Designing a minibinder against a Bet v I family protein from Selaginella moellendorffii

The target is a Bet v I/Major latex protein domain-containing protein from the spikemoss Selaginella moellendorffii. The site consists mostly of loops, with parts of a helix and nearby strands.

Target sequence, possibly one domain of the protein: MVAGSVATELQIKVPLERVWKAIKDSNNMFPKALPDAFTSVQTVEGDGKVGSVRLVHFGPGTYAKEKLESLDESNHSVVLSTIEGGPIGSLFSSQTATISLKPVEDSGTKVTWSIAYDSLVEDPPLDRMKGNAEKIMRGVEAYLLSNKDYTE

Starting minibinder, 92 residues: GRRRRRRRRRRRRRRLARMMEYFAAILSDGSRSDEERRRALIAVAEQIADEEERRVMLRAIEEFGESDLSDESSRRLLDLFLYILWMEMLDD

The two are predicted to dock like this:
């Protein structure tokens, strides 16, 4: 097994606090923003706070279970580990994602999405993984720009 | 414009669904030898457009081909293929 990490960074045209509210409500937000990719997201263990596990159903009929490892209100950072399903068992023995937000000028948000992993394969698809993070956040941006959700 | 993009999206989704159905059917086809199934899986994997995804899928099939197909090996291959299909759906 080979430990590694990959990260990508993008700017979206939505104010930080609105993006943060959406991320904290991602169980409801992701199926609305990307309904083809996320068919449902539901907490199945715990109360939705740190330590909770959610079940994510993907479009082709597969799934992942993700544990909320940390939620940092001050730094607008969230950490989720995939504990079952998704790439676990096929590509990685462990995978942890961190999404961090910082404000940018003109009321935008810089999103950093990083993934730490232990790989079961020699050449994991790192560029594809970065592209996935970017496409997810572009879908979220498009959703937030065309809807009123999380404006309070 | 938007009509062209919707048509392309629908065609791609239909292709991905056919690939998934065929991949699963090959894995469960008890009438084929392991070598026959391996060759068919390779043919499906060659249709994966993304180079990185295709590489990891072909490598996984190759490693499987050096040992007997087991229920665990088949499940690992299917899980990887479904994960790849999910990643392809994000391109929509």
């Amino acid at each position: 097994m080979v430990a590694g990490s990959v990260a990508t960074e993008l700017q979206i045209k939505v104010p930080l606090e609105r993006v943060w509210k959406a991320i904290k409500d991602s169980n409801n937000m992701f199926p609305k923003a990307l309904p083809d990719a996320f068919t449902s997201v539901q907490t199945v263990e715990g109360d939705g706070k740190v330590g909770s596990v959610r079940l994510v159903h993907f479009g082709p009929g597969t799934y992942a279970k993700e544990k909320l490892e940390s939620l940092d209100e001050s730094n607008h950072s969230v950490v989720l580990s995939t504990i079952e399903g998704g790439p676990i068992g096929s590509l990685f023995s462990s995978q942890t994602a961190t999404i961090s937000l910082k404000p940018v000028e003109d009321s935008g948000t810089k999103v950093t999405w990083s993934i730490a992993y232990d790989s079961l394969v020699e050449d994991p698809p790192l560029d594809r993984m970065k592209g996935n993070a970017e496409k997810i956040m572009r879908g979220v941006e498009a959703y937030l720009l065309s809807n009123k959700d999380y404006t309070e | 414009g938007r009509r062209r993009r919707r048509r392309r999206r629908r065609r791609r989704r239909r292709r991905l669904a056919r690939m998934m159905e065929y991949f699963a059917a090959i894995l469960s086809d008890g009438s084929r030898s392991d070598e026959e199934r391996r060759r068919a899986l390779i043919a499906v994997a060659e249709q994966i457009a993304d180079e990185e995804e295709r590489r990891v899928m072909l490598r996984a099939i190759e490693e499987f081909g050096e040992s007997d197909l087991s229920d665990e090996s088949s499940r690992r291959l299917l899980d990887l293929f479904l994960y790849i299909l999910w990643m392809e759906m994000l391109d929509d």

All structures and binding effects described here are computed predictions rather than measurements.

At the start, binder helix 4 lies across a largely nonpolar surface that includes target F58, P60, P87, L91 and I136. Binder helix 3 meets target D123 to R128, where a loop runs into a helix, and binder helix 1 reaches target D36. Each mutant is made from the best design so far, called the working design, and compared with it. Residues belong to the binder unless marked as the target's.

1. Problem: Would E52R with E53R be considered an affinity-maturing change? Solution: No, it sharply erodes predicted affinity and is dropped. In helix 3, E52 hydrogen bonds to the backbone of target L126, D127 and R128, while E53 forms a salt bridge with target R128. The mutant has no reliable bound arrangement. Glutamate suits the exposed backbone amides at the start of a helix, whereas arginines probably lose that fit and repel target R128.

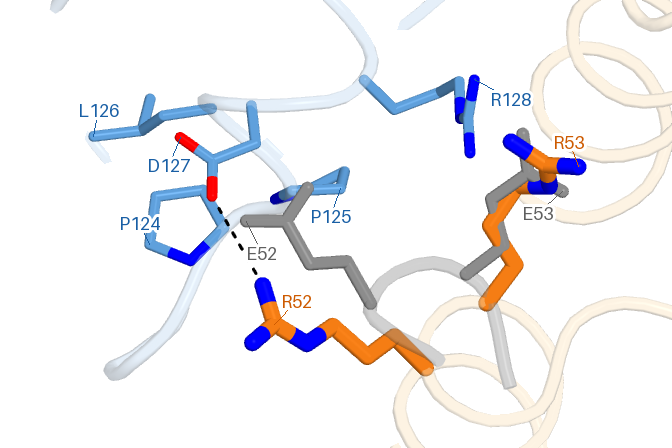
E52R and E53R beside target P124 to R128, with old side chains gray, new ones orange and target residues blue. Only one of the repeated predictions is pictured each time, with dashes for its possible hydrogen bonds; the text follows the consensus of the predictions, so the two can differ.

2. Problem: Does R13K with D91N give a better, worse or equivalent binder? Solution: Equivalent, by prediction, so the working design stays. K13 keeps the salt bridge to target D36. Near the binder's end, N91 gives up salt bridges to target R128 and K135 but hydrogen bonds to target N132. Meanwhile D50 pairs with target R128, which may offset the loss.

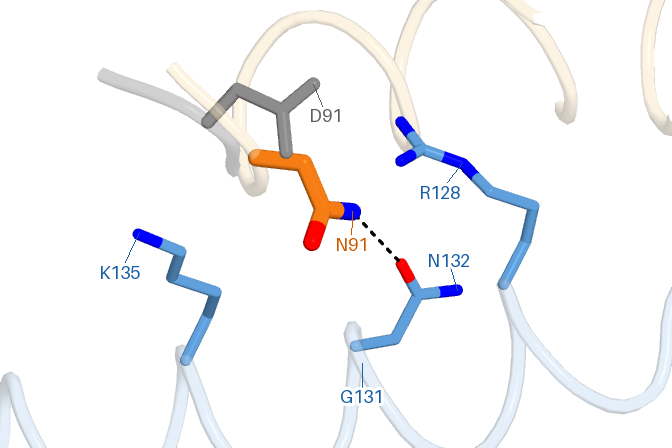
D91N with target R128, G131, N132 and K135.

3. Problem: Is E52L with M89Y neutral as far as binding goes? Solution: No, it is predicted to be highly detrimental and is not kept. Leucine cannot make the hydrogen bonds that E52 forms with the target backbone. Tyrosine adds a rigid ring in helix 4, where M89 rests against target D36, G59 and P60. The mutant cannot be placed with confidence, and either mutation could be responsible.

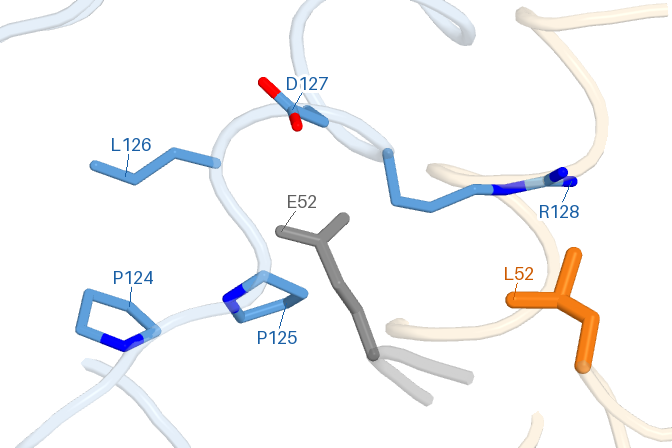
E52L laid onto the earlier design's pose, near target P124 to R128.

4. Problem: Is binding preserved in the mutant carrying R55M and L82Y? Solution: No, predicted binding is reduced, and the working design stands. M55 loses the arginine's hydrogen bond to the backbone of target D123, although R59 picks up a salt bridge to that residue. In helix 4, Y82 touches target T62 as leucine did. The cost may lie in the larger ring or the lost bond, but the contacts do not settle it.

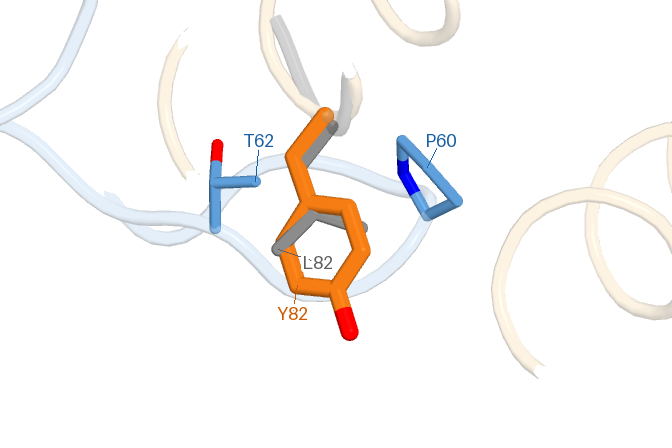
L82Y with target P60 and T62.

5. Problem: Would G1S with W86A count as affinity-maturing? Solution: Yes, it improves predicted affinity, and both mutations enter the working design. Position 1 makes no lasting target contact before or after. In helix 4, W86 touches target A37, F38, F58, P60 and I136, while A86 reaches only target F58 and P60. Elsewhere, salt bridges form from D50 to target R128 and from R55 to target D123. Removing bulk may let the binder settle more comfortably, though neither mutation is tested alone.

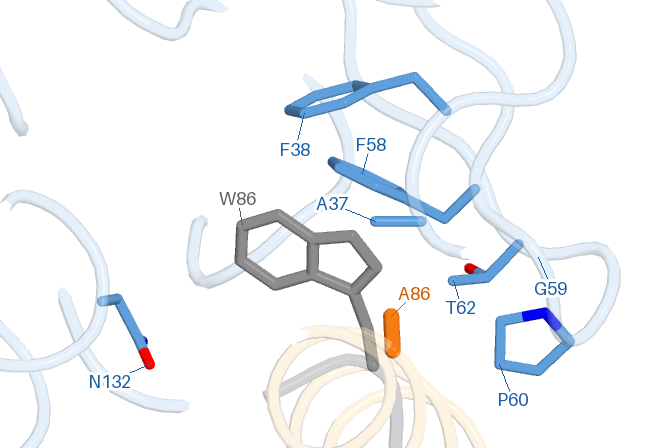
W86A among target A37, F38, F58, P60 and N132.

6. Problem: How does V56K with E88W compare: better, worse or equivalent? Solution: It is a far worse binder in the prediction and is discarded. V56, in helix 3, sits against target L91 and P125, while E88, in helix 4, only grazes target R128. No dependable complex emerges for the mutant. Burying a lysine charge among nonpolar groups is a plausible cause, though the tryptophan may contribute.

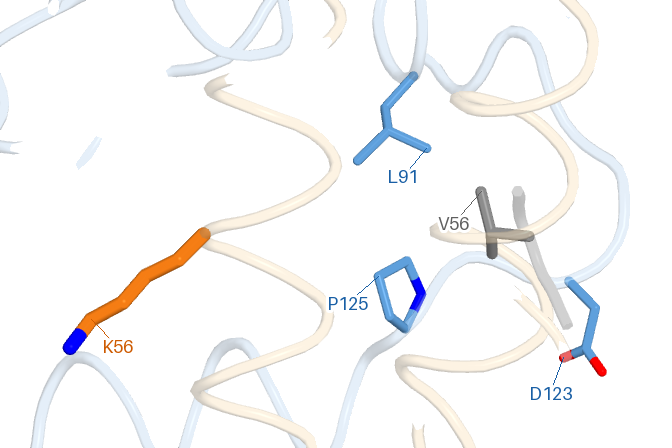
V56K laid onto the earlier design's pose, near target L91, D123 and P125.

7. Problem: Is V56L with R59N a neutral change? Solution: No, it is strongly detrimental to modelled binding and is left behind. L56 keeps the valine's contacts with target L91 and P125 and adds target V121. Position 59, also in helix 3, has no persistent contact in either form. However, D50 loses target R128 and M87 loses target F58, suggesting that even slightly more bulk at 56 could disturb the fit elsewhere.

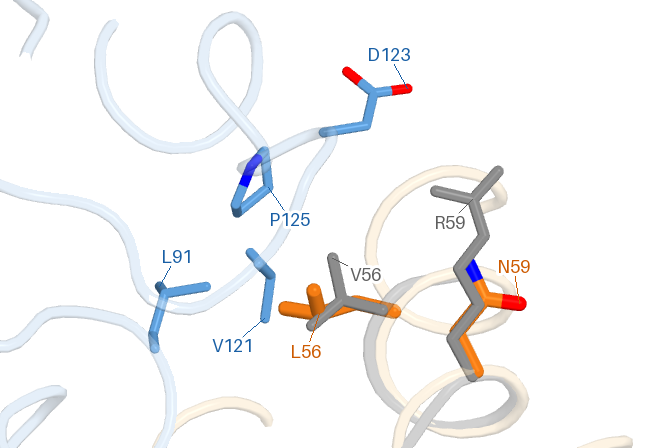
V56L and R59N with target L91, V121, D123 and P125.

8. Problem: Is binding preserved with V56W and L85V? Solution: No, computed binding is greatly reduced, and neither mutation is kept. In helix 4, V85 retains the leucine's contact with target P60. W56 keeps the valine's partners and adds target P87, but L80 and Y83 both lose target L91. The large ring may wedge these helix 4 residues away from the loop.

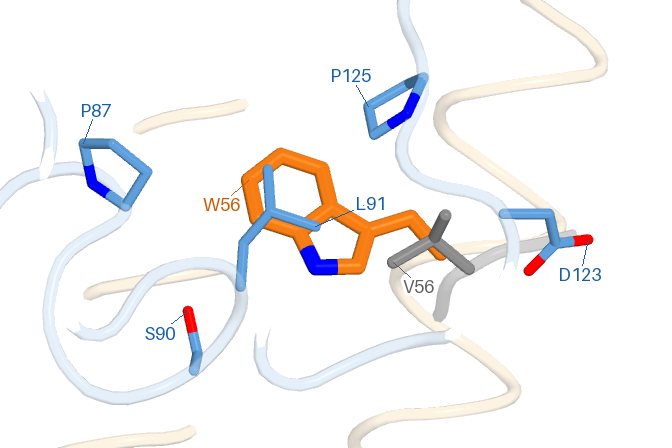
V56W with target P87, S90, L91, D123 and P125.

9. Problem: Would L82S with I84F be considered affinity-maturing? Solution: Yes, predicted affinity improves, and this mutant becomes the working design. Both positions lie in helix 4. S82 only brushes target T62, which leucine rested against. I84 had no regular partner, whereas F84 reaches target L91 and P125. An aromatic ring suits those nonpolar side chains and may fill a gap, although its effect cannot be separated from that of the smaller residue at 82.

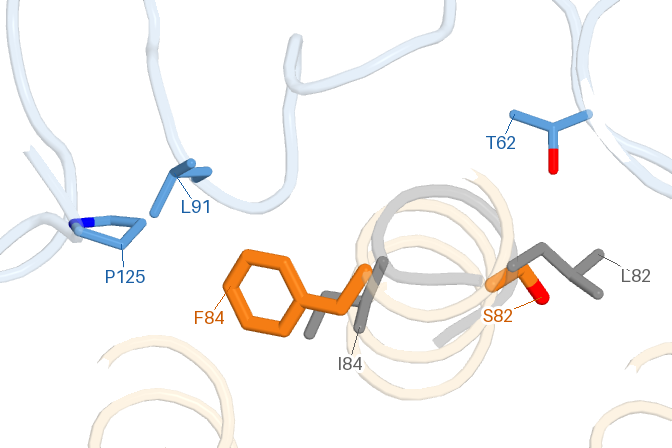
L82S and I84F with target T62, L91 and P125.

10. Problem: Is the mutant with V56W and Y83Q a better, worse or equivalent binder? Solution: Far worse, as modelled, so it is set aside. In the working design, V56 now touches target V121, and Y83 lies against target F58, G86 and P87. The mutant finds no convincing position on the target. Crowding at 56 is a reasonable inference, and polar glutamine may also replace the ring poorly.

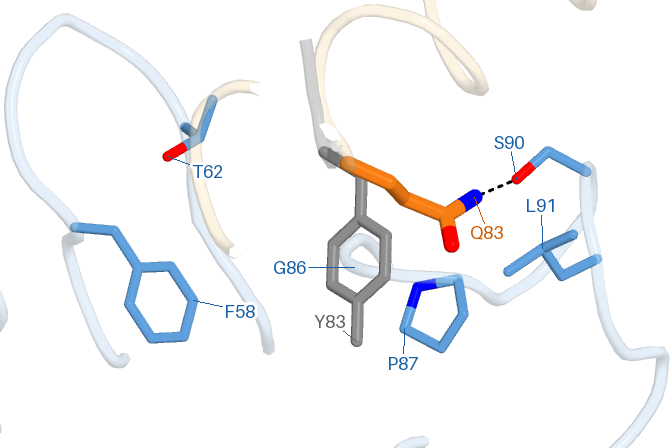
Y83Q with target F58, G86, P87 and L91.

11. Problem: Is R55L with L90F neutral for binding? Solution: Yes, it is predicted to be neutral, and the working design is unchanged. L55 loses contact with target D123, but R59 supplies a replacement salt bridge. At the end of helix 4, F90 keeps target A37 and I136 while trading target N132 and K135 for target F38. This patch seems to accept either hydrophobic residue, and R55 appears dispensable when its neighbor steps in.

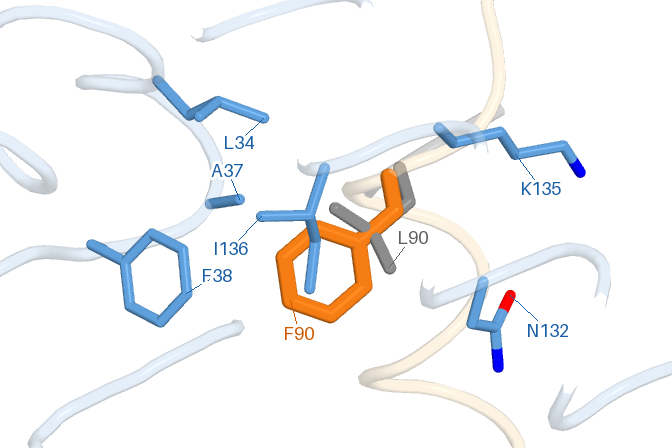
L90F among target L34, A37, F38, N132, K135 and I136.

12. Problem: Is binding preserved with R9A and L80R? Solution: Yes, predicted binding is essentially preserved, though the pair is not adopted. In helix 1, A9 still touches target D36 without the salt bridge. In helix 4, R80 loses the leucine's contact with target L91 but stays against target S90 and hydrogen bonds to its backbone. The new polar contact may compensate for the lost packing.

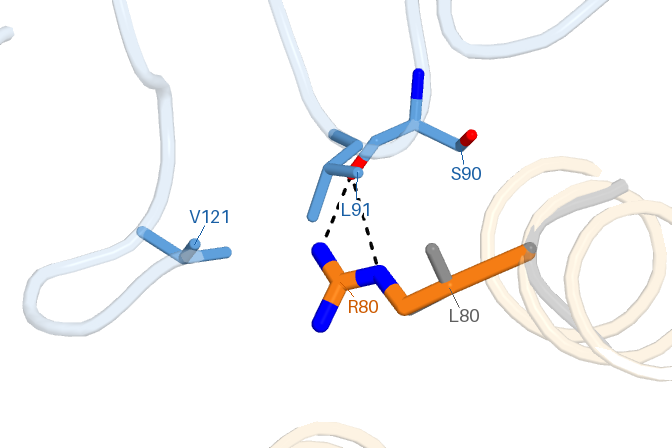
L80R with target S90, L91 and V121.

13. Problem: Would E53P with M87A mature affinity? Solution: No, computed affinity stays flat, and the working design stays too. P53 still touches target R128, whose salt bridge passes from E53 to D50. A87 loses the methionine's contacts with target F58 and N132, but its backbone still hydrogen bonds to target R128. Neither original side chain appears essential.

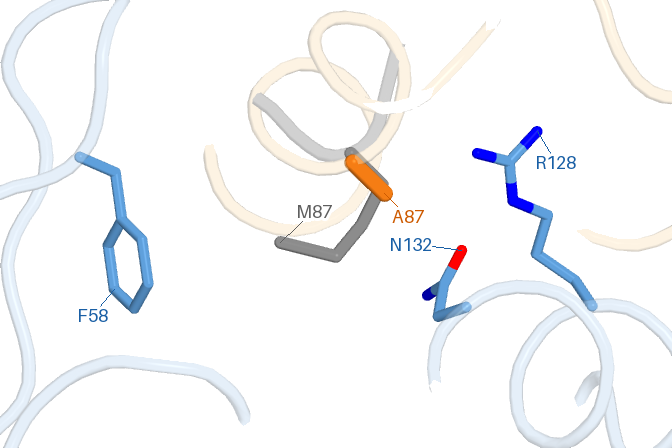
M87A with target F58, R128 and N132.

14. Problem: Does R76T with Y83M make the binder better, worse or equivalent? Solution: Equivalent in the prediction, and the pair is not carried forward. In helix 4, T76 remains against target S90 but loses the hydrogen bond to its backbone. M83 keeps target G86 and P87 and exchanges target F58 for target L91. Nonpolar coverage of this loop may matter more than an aromatic ring.

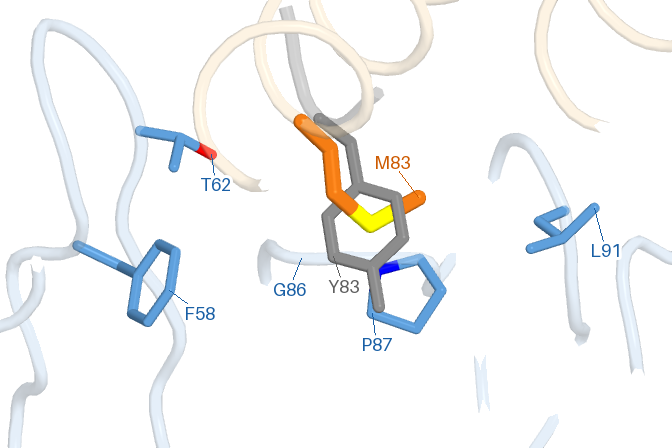
Y83M with target F58, T62, G86, P87 and L91.

15. Problem: Is E52Q with L80W a neutral change? Solution: No, it is expected to be very detrimental to binding and is rejected. The mutant's placement is too uncertain to assign contacts. Glutamine has roughly the shape of E52 but lacks the charge that probably favors the backbone of target L126 to R128. Tryptophan could also crowd target S90 and L91, where L80 sits, so the cause remains ambiguous.

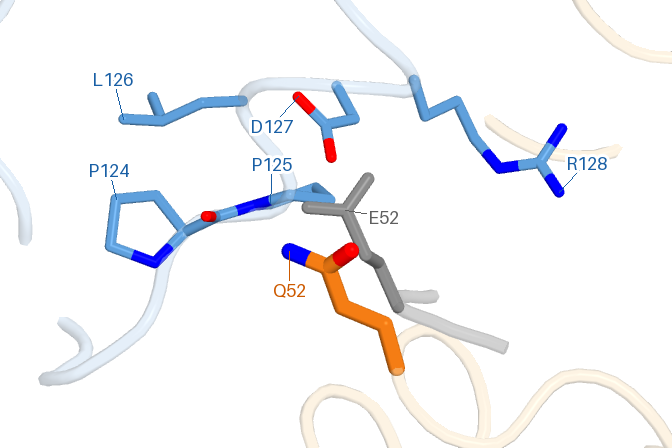
E52Q beside target P124 to R128.

16. Problem: Is binding preserved with D50N and L80F? Solution: No, predicted binding falls steeply, and the working design is retained. In the loop before helix 3, N50 loses the aspartate's contact with target R128. F80 touches target S90 and L91 as leucine did, but R76 loses its hold on target S90. Less negative charge near the target arginine, a rigid ring at 80, or both could explain the drop.

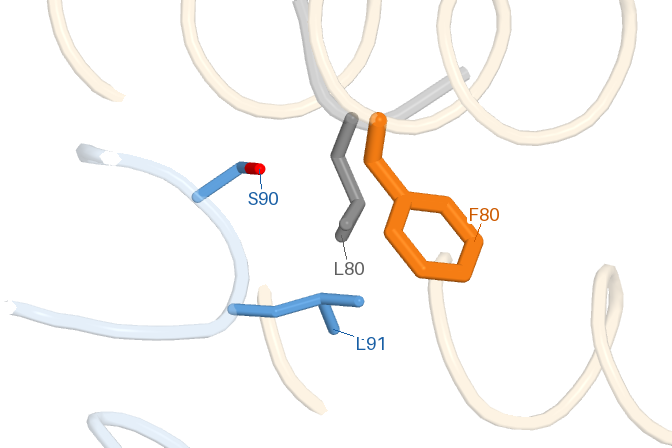
L80F with target S90 and L91.

The best design overall is mutant 9, which carries G1S, L82S, I84F and W86A. It is predicted to bind far better than the starting design, and its interface is modelled with confidence.

Final sequence: SRRRRRRRRRRRRRRLARMMEYFAAILSDGSRSDEERRRALIAVAEQIADEEERRVMLRAIEEFGESDLSDESSRRLLDLFSYFLAMEMLDD

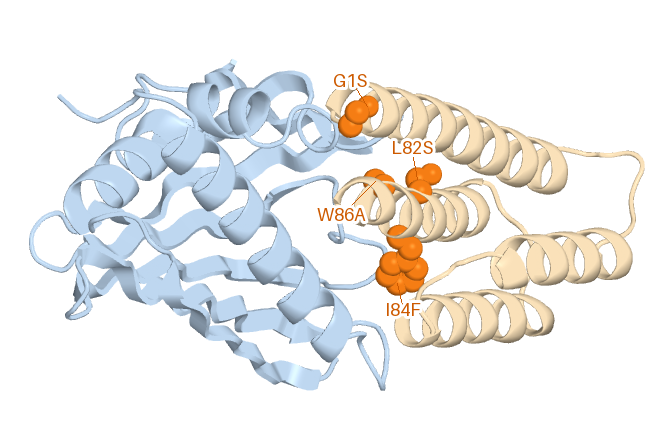
The final complex, with the target pale blue, the binder pale orange and side chains that differ from the start as orange spheres.

What does this target want from a binder? The predictions favor an acidic patch facing the start of the target helix, with E52 bonding to the backbone of target L126 to R128, and D50 or E53 pairing with target R128. They also favor a compact, nonpolar valine at 56. Every mutant that replaces E52 or V56 fares far worse, although each carries a second mutation.

Along helix 4, the favored combination has small residues at 82 and 86, phenylalanine at 84 against target L91 and P125, tyrosine or methionine at 83, and leucine or phenylalanine at 90. Position 80 accepts leucine or flexible arginine, and the salt bridges from R9, R55 and D91 appear replaceable.

The predictions argue against removing or reversing the charge at 52, adding bulk or charge at 56 and, more tentatively, neutralizing D50 or placing an aromatic ring at 80. A side chain that touches more of the target does not necessarily improve predicted binding, so judge each mutation by the fit of the whole interface.